# Designing a minibinder against a cyanobacterial CheW-like domain

The site on this CheW-like domain-containing protein from Cyanophyceae posed a mixed chemical problem. Aromatic rings, leucines and prolines offered nonpolar surface, but they lay among arginines and loops with exposed backbone, polar groups that are costly to bury without a partner.

Target sequence: MPLLSPLRLRRLARQEQLRNRQTLITFQLGSYCFGLPVDRARRVFSWAEFQLAQEGGPQLLDTGRLLLGRGIPFQPEGVILLQPGSSEDGLSDQIDNPETGALPIPTQPLLRRLPSSQLQPLPSRYAAQARQRGIVQWIPPVEGQLPLLVFDPHLWPACS

Starting 83-residue minibinder: RRTLRGWAKVIERQRKIPDLFIADLIVDDMGREGDDPILRRFVEQYREFRAEIDRRRGLSEEETDARSRDFYDRQLRYIRAAQ

A model of the two together, with the target as the first chain:
């Protein structure tokens, strides 16, 4: 099931710049909701689509380790192929490279388009912990709703 | 818009896969808005719990999770009894 093509992601990212809005690819992991800005994704596959593609390029990342500091077993329902953080790593070192990694997610991704003003920065006293997970903004929980945590994989510590 | 029932649900979700960083964010946000005395009690008791975790250097991830779940279980019992 093709969820989001590269052309559609680029179009959504351009529309955001013009309208002070942010489009997020959202999913649930454990008891938390996470959002990835669309300009950080190259493509989104269903799990079935990813398995059928069988392009031996990107390695599956450990989503729980990256976002919650611990391995969390789950059956993937989707895979987000991430934008590389550095173009030179993709040219010279490897094609399979970690910087183009694939992020498995446990729920179907949902697109949420939000005014940028609705996303709140984290308080500065949490900046170091937030940076380790790449968390840059959030929407605090409201009645009956999970908090939304926005992450930027380009802030994750270098694999080296 | 933030009720005791809604916050109990948030606490139940924190209990499933506890995470001190995200809990600190959530409780800090609770403390900025709450006039509800039951929520204020929760915030105060969380801060005391969190300080105790910091004082106990060397706790494993599993020990920290167990203490977090125990804390949340006690708080949920209190909040539910107050409803």
């Amino acid at each position: 099931m093709p969820l989001l093509s590269p052309l559609r992601l680029r179009r959504l990212a351009r529309q955001e710049q013009l309208r002070n809005r942010q489009t997020l690819i959202t999913f649930q992991l454990g008891s938390y909701c996470f959002g990835l800005p669309v300009d950080r994704a190259r493509r989104v596959f269903s799990w079935a689509e990813f398995q059928l593609a069988q392009e031996g390029g990107p390695q599956l990342l450990d989503t729980g380790r990256l976002l919650l500091g611990r391995g969390i077993p789950f059956q993937p329902e989707g895979v987000i192929l991430l934008q590389p953080g550095s173009s030179e790593d993709g040219l010279s070192d490897q094609i399979d490279n970690p910087e183009t990694g694939a992020l498995p997610i446990p729920t179907q991704p949902l697109l949420r388009r939000l005014p940028s003003s609705q996303l709140q920065p984290l308080p500065s006293r949490y900046a170091a912990q937030a940076r380790q997970r790449g968390i840059v903004q959030w929407i605090p929980p409201v009645e009956g709703q999970l908090p939304l945590l926005v992450f930027d994989p380009h802030l994750w510590p270098a694999c080296s | 818009r933030r009720t005791l029932r809604g916050w109990a649900k948030v606490i139940e979700r924190q209990r499933k896969i506890p995470d001190l960083f995200i809990a600190d964010l959530i409780v800090d946000d609770m403390g900025r808005e709450g006039d509800d005395p039951i929520l204020r009690r929760f915030v105060e008791q969380y801060r005391e719990f969190r300080a105790e975790i910091d004082r106990r250097r060397g706790l494993s991830e599993e020990e920290t999770d167990a203490r977090s779940r125990d804390f949340y279980d006690r708080q949920l019992r209190y909040i539910r009894a107050a409803q």

The structures were computed, as was every verdict on whether a swap helped, hurt or left binding alone; nothing was measured. Each variant was built on and compared with the reference, the best design up to that point.

## Helix 2 and the target's aromatic surface

Swapping binder His in for Asp29 increased predicted affinity, and this variant became the reference. Aspartate had rested against target Trp138 and Pro140. Histidine kept both, reached Pro141 and hydrogen-bonded to its backbone. A ring that can donate a hydrogen bond plausibly suited this surface better than a carboxylate, although helix 1 lost some contacts while gaining a backbone bond to target Gly144.

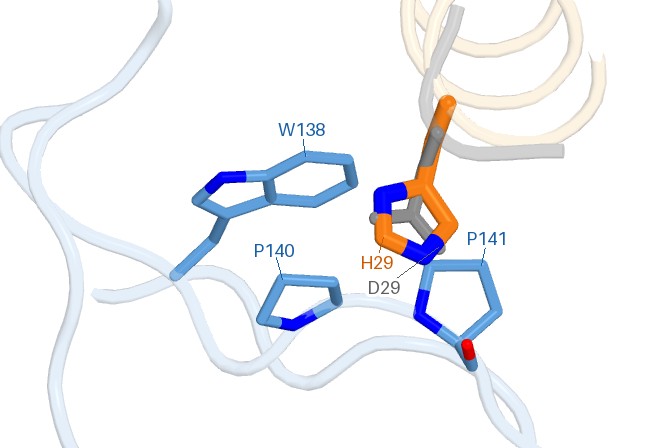
Binder Asp29 to His beside target Trp138, Pro140 and Pro141, with the old side chain gray, the new one orange and target residues blue. Here and below, any dashes link polar atoms that lie close in one sampled model; the text goes by what most predictions agree on, which may be fewer bonds.

Binder Thr3 to Asn, Phe21 to Tyr and Asp24 to Ile together made predicted binding far weaker. In the reference, Phe21 lay against target Tyr126, Gln129, Ala130 and Arg133, and Asp24 against Tyr126. The variant could not be placed reliably, leaving no new contacts to explain the loss.

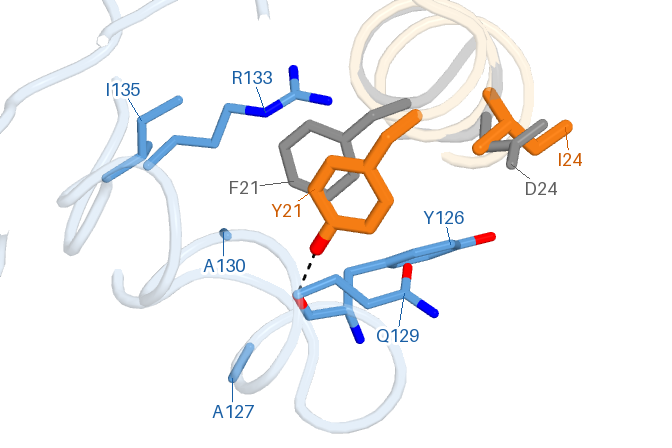
Binder Phe21 to Tyr and Asp24 to Ile near target Tyr126, Gln129, Ala130 and Arg133.

With binder Pro18 to Gln, Phe21 to Leu, Asp24 to Leu and Leu25 to Met, the predicted effect was strongly negative. Leu25 had nestled among target Leu122, Pro123, Tyr126 and Trp138. Although the helix 2 replacements were all hydrophobic, no dependable binding geometry emerged.

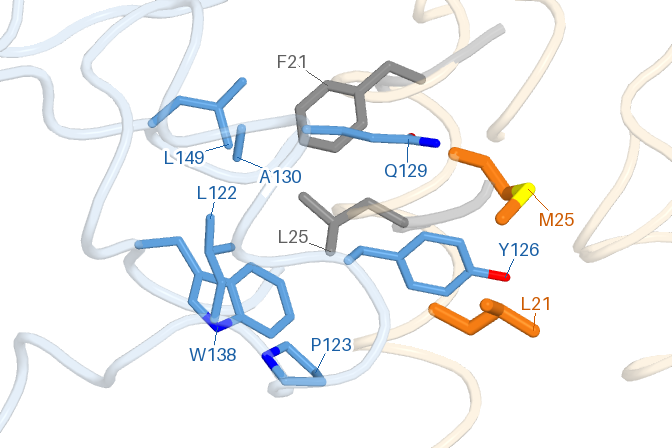
Binder Leu25 to Met and Phe21 to Leu near target Leu122, Tyr126, Ala130 and Trp138.

## Helix 1, helix 2 and the loop between them

The variant combining binder Arg2 to Glu, Lys9 to Arg, Pro18 to Ile and Asp19 to Tyr was expected to be a weaker binder. Tyr19 spread over target Tyr32, Leu68, Arg70 and Ile72 but gave up aspartate's salt bridge to Arg133. Position 18 also lost its backbone hydrogen bond to target Arg70. The added surface may not have repaid these polar losses.

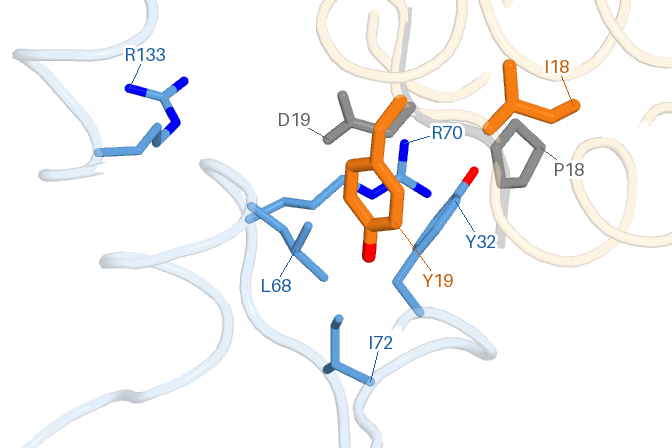
Binder Asp19 to Tyr and Pro18 to Ile near target Tyr32, Leu68, Arg70 and Arg133.

Predicted affinity decreased sharply with binder Arg13 to Asn, Gln14 to Glu, Asp24 to Glu and Asp65 to Glu. Glu14 gained a hydrogen bond to target Tyr32, but position 13 left Leu146, positions 13 and 24 lost backbone bonds to Ser31 and Tyr126, and position 65 lost its Arg70 salt bridge. Keeping the acidic charges did not keep their interactions.

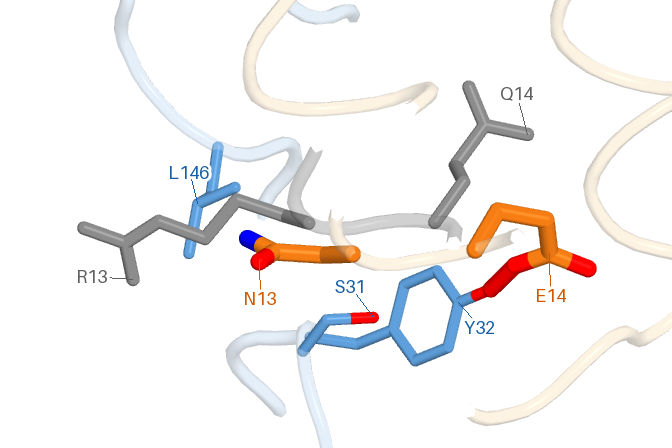
Binder Arg13 to Asn and Gln14 to Glu beside target Ser31, Tyr32 and Leu146.

Binder Val10 to Lys, Arg13 to Tyr, Phe21 to Tyr and Asp24 to Thr made the modelled interaction much weaker. The reference used Arg13 against target Ser31 and Leu146, and the helix 2 pair around Tyr126. The variant's placement was too uncertain to identify a cause.

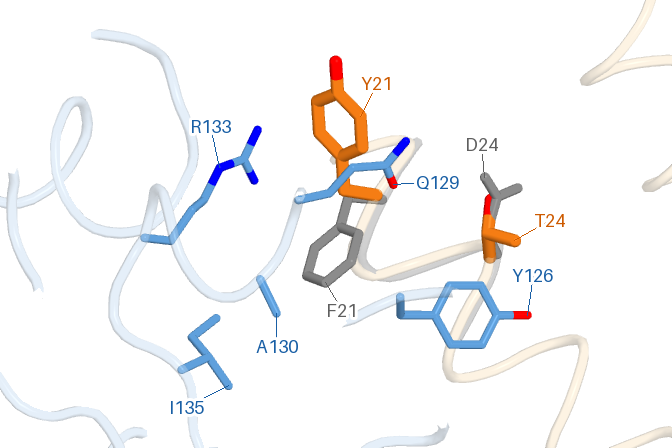
Binder Phe21 to Tyr and Asp24 to Thr near target Tyr126, Gln129 and Arg133.

Combining binder Asp19 to Trp, Asp24 to Met and His29 to Glu gave far weaker predicted binding. Trp19 only grazed target Arg70, abandoning Tyr32, Leu68 and Arg133, while Met24 preserved the Tyr126 contacts. Glu29 lost the bond to target Pro141, as expected of a carboxylate that cannot donate to a backbone carbonyl.

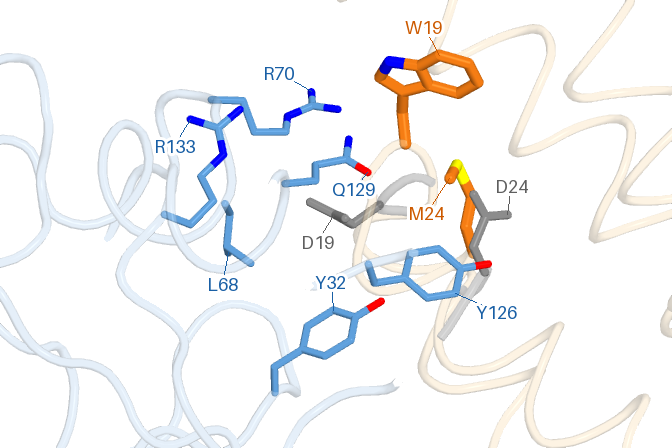
Binder Asp19 to Trp and Asp24 to Met near target Tyr32, Arg70, Tyr126 and Arg133.

Binder Leu25 to Val, on its own, decreased predicted affinity. Valine still touched target Tyr126 and Trp138 but no longer reached Leu122 or Pro123. The shorter side chain probably left this hydrophobic pocket underfilled.

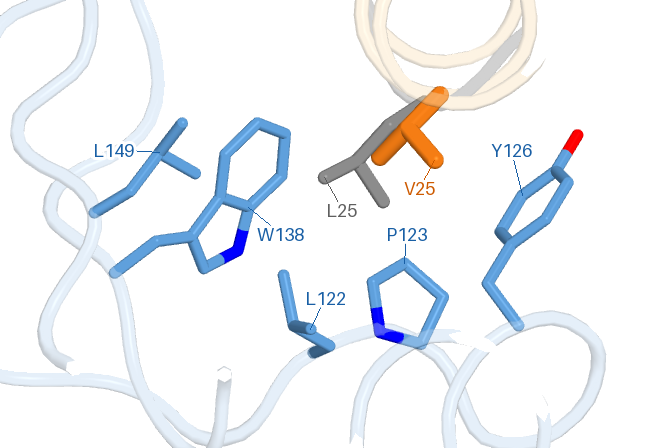
Binder Leu25 to Val among target Leu122, Pro123, Tyr126 and Trp138.

Binder Ile17 to Thr, Asp19 to Asn and Glu61 to Asp strengthened the modelled interaction and were carried forward. Thr17 gave up target Ile72 but added hydrogen bonds to Ser31 and its backbone. Asn19 traded the Arg133 salt bridge for a bond to the Leu68 backbone, while Asp61 stayed against Arg70. Small polar groups seemed to match these target loops, though no swap was tested separately.

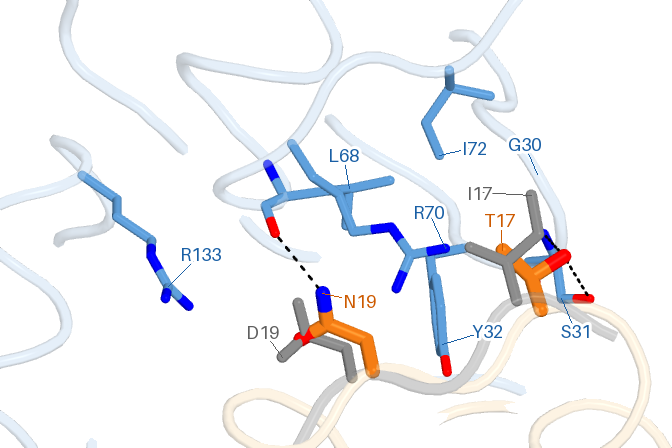
Binder Ile17 to Thr and Asp19 to Asn near target Ser31, Tyr32, Leu68 and Arg133.

A much weaker binder was expected from Arg13 to Lys, Asp24 to Glu, Leu25 to Gln and Asp28 to Ala. These swaps removed the binder carboxylate that had paired with target Arg125 and put an amide where leucine had met Trp138. Either could have hurt, but the modelled complex was too uncertain to say.

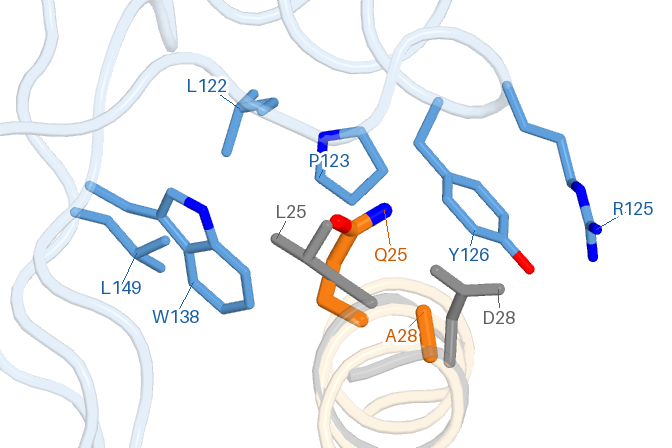
Binder Leu25 to Gln and Asp28 to Ala, overlaid on the reference's pose, near target Leu122, Arg125, Tyr126 and Trp138.

Predicted binding was stronger with binder Gly6 to Asp, Gln14 to Met, Lys16 to Glu and Glu44 to Ala, which formed the next reference. Asp6 lay against target Glu143 and Gly144, replacing glycine's backbone bond to Gly144, and Glu16 hydrogen-bonded to Ser31, which lysine had only brushed. Met14 remained marginal and Ala44 stayed off the target. The new helix 1 contacts may have contributed, but the credit could not be divided.

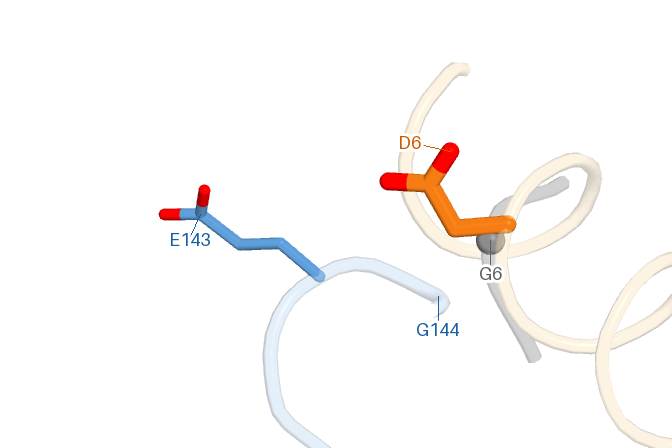
Binder Gly6 to Asp beside target Glu143 and Gly144.

## The pocket around Trp138 and the interface rim

Binder Arg13 to Ala, Phe21 to Gly, His29 to Thr and Asp61 to Pro left predicted affinity about unchanged, so the reference stayed. Ala13 kept only its backbone bond to target Ser31, Gly21 lost phenylalanine's contacts, and Thr29 merely touched Pro141. Despite small gains elsewhere, the contacts did not explain this tolerance.

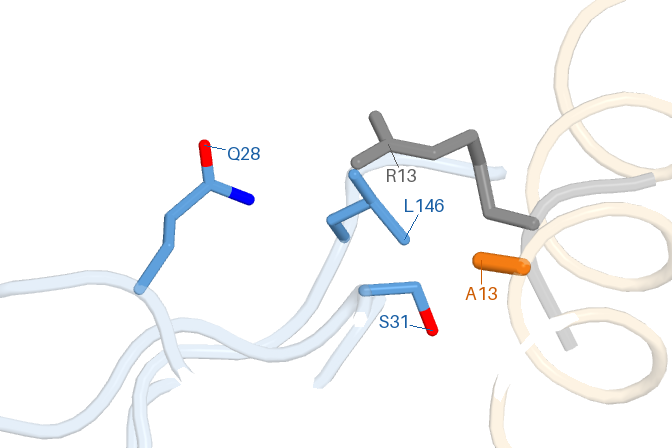
Binder Arg13 to Ala near target Gln28, Ser31 and Leu146.

The predicted effect of binder Arg32 to Lys was essentially neutral, and it was not kept. Both side chains only skimmed target Pro123, consistent with a peripheral position.

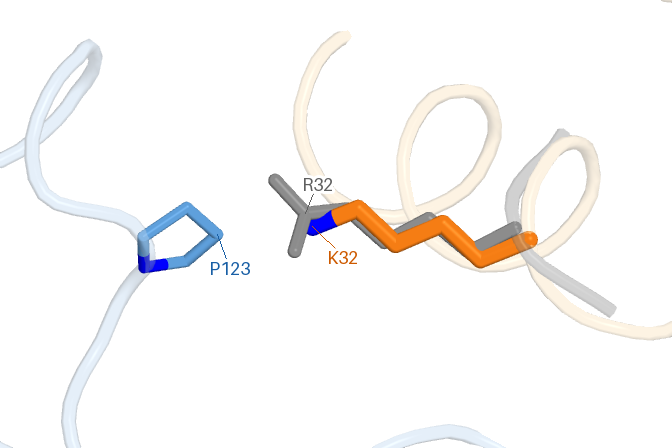
Binder Arg32 to Lys beside target Pro123.

Changing binder Leu25 to Lys weakened predicted binding. Lysine retained target Tyr126 and Trp138 and hydrogen-bonded to Gln129 but, like valine, lost Leu122. A flexible, charged chain was apparently a poor substitute for leucine's branched, nonpolar end.

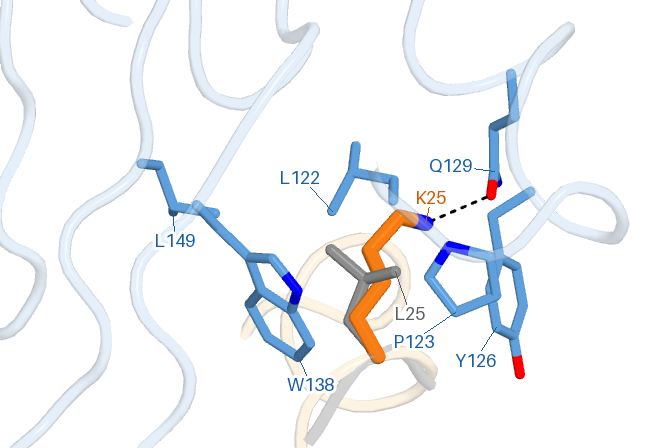
Binder Leu25 to Lys near target Leu122, Tyr126, Gln129 and Trp138.

With binder Arg13 to Glu, the modelled interaction held roughly steady and the reference remained. Glutamate preserved the contacts with target Ser31 and Leu146 and added a hydrogen bond to Ser31. The sign of the charge evidently mattered little here.

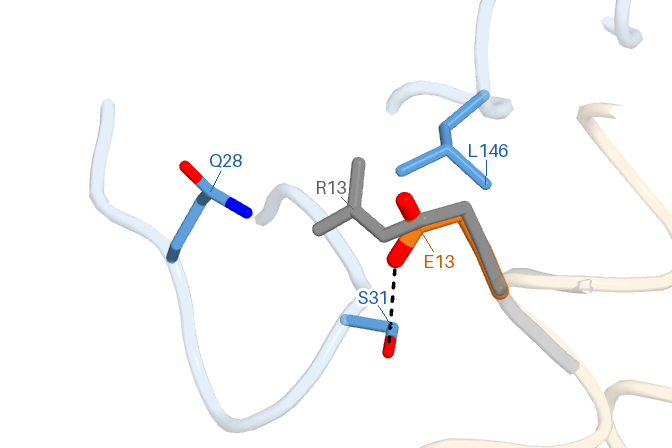
Binder Arg13 to Glu near target Gln28, Ser31 and Leu146.

Binder Asp6 to Tyr, Leu25 to Ala and Asp65 to Glu decreased predicted affinity. Tyr6 added backbone-directed hydrogen bonds along target Pro141 to Glu143, and Glu65 kept the Arg70 salt bridge. Ala25, however, touched only Trp138. Given the single swaps at that position, the emptied pocket was the likeliest cause.

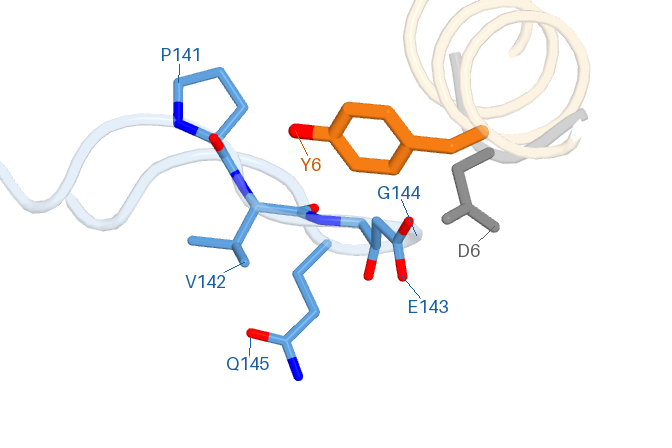
Binder Asp6 to Tyr along target Pro141 to Gln145.

## The whole interface

The best design carried Gly6 to Asp, Gln14 to Met, Lys16 to Glu, Ile17 to Thr, Asp19 to Asn, Asp29 to His, Glu44 to Ala and Glu61 to Asp. Its predicted binding was far stronger than the starting design's, and its interface was modelled with confidence.

Final sequence: RRTLRDWAKVIERMRETPNLFIADLIVDHMGREGDDPILRRFVAQYREFRAEIDRRRGLSDEETDARSRDFYDRQLRYIRAAQ

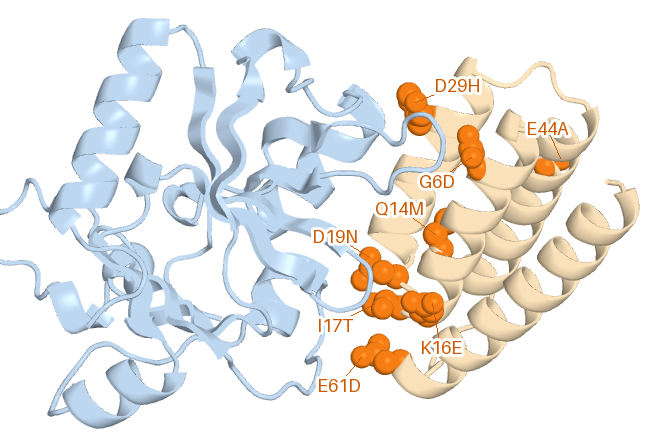
The final complex, with the target pale blue, the binder pale orange and side chains that differ from the start as orange spheres.

The predictions favored a hydrophobic center on binder helix 2, with Leu25 against target Leu122, Tyr126 and Trp138, flanked by Ile22 and Ile26, which were never varied. They favored histidine at binder position 29, offering a ring and a donor to target Pro141. In combination, they also favored small polar residues at binder positions 17 and 19, bonding to target Ser31 and Leu68, and acids at 6 and 16. Binder Asp61 and Asp65 faced target Arg70, while positions 13 and 32 showed some latitude.

The predictions argued against shortening or charging binder Leu25 and, less directly, against bulky aromatics at position 19. Every variant that replaced binder Asp24 had far weaker predicted binding, so retaining it was the cautious choice, although it was never swapped alone.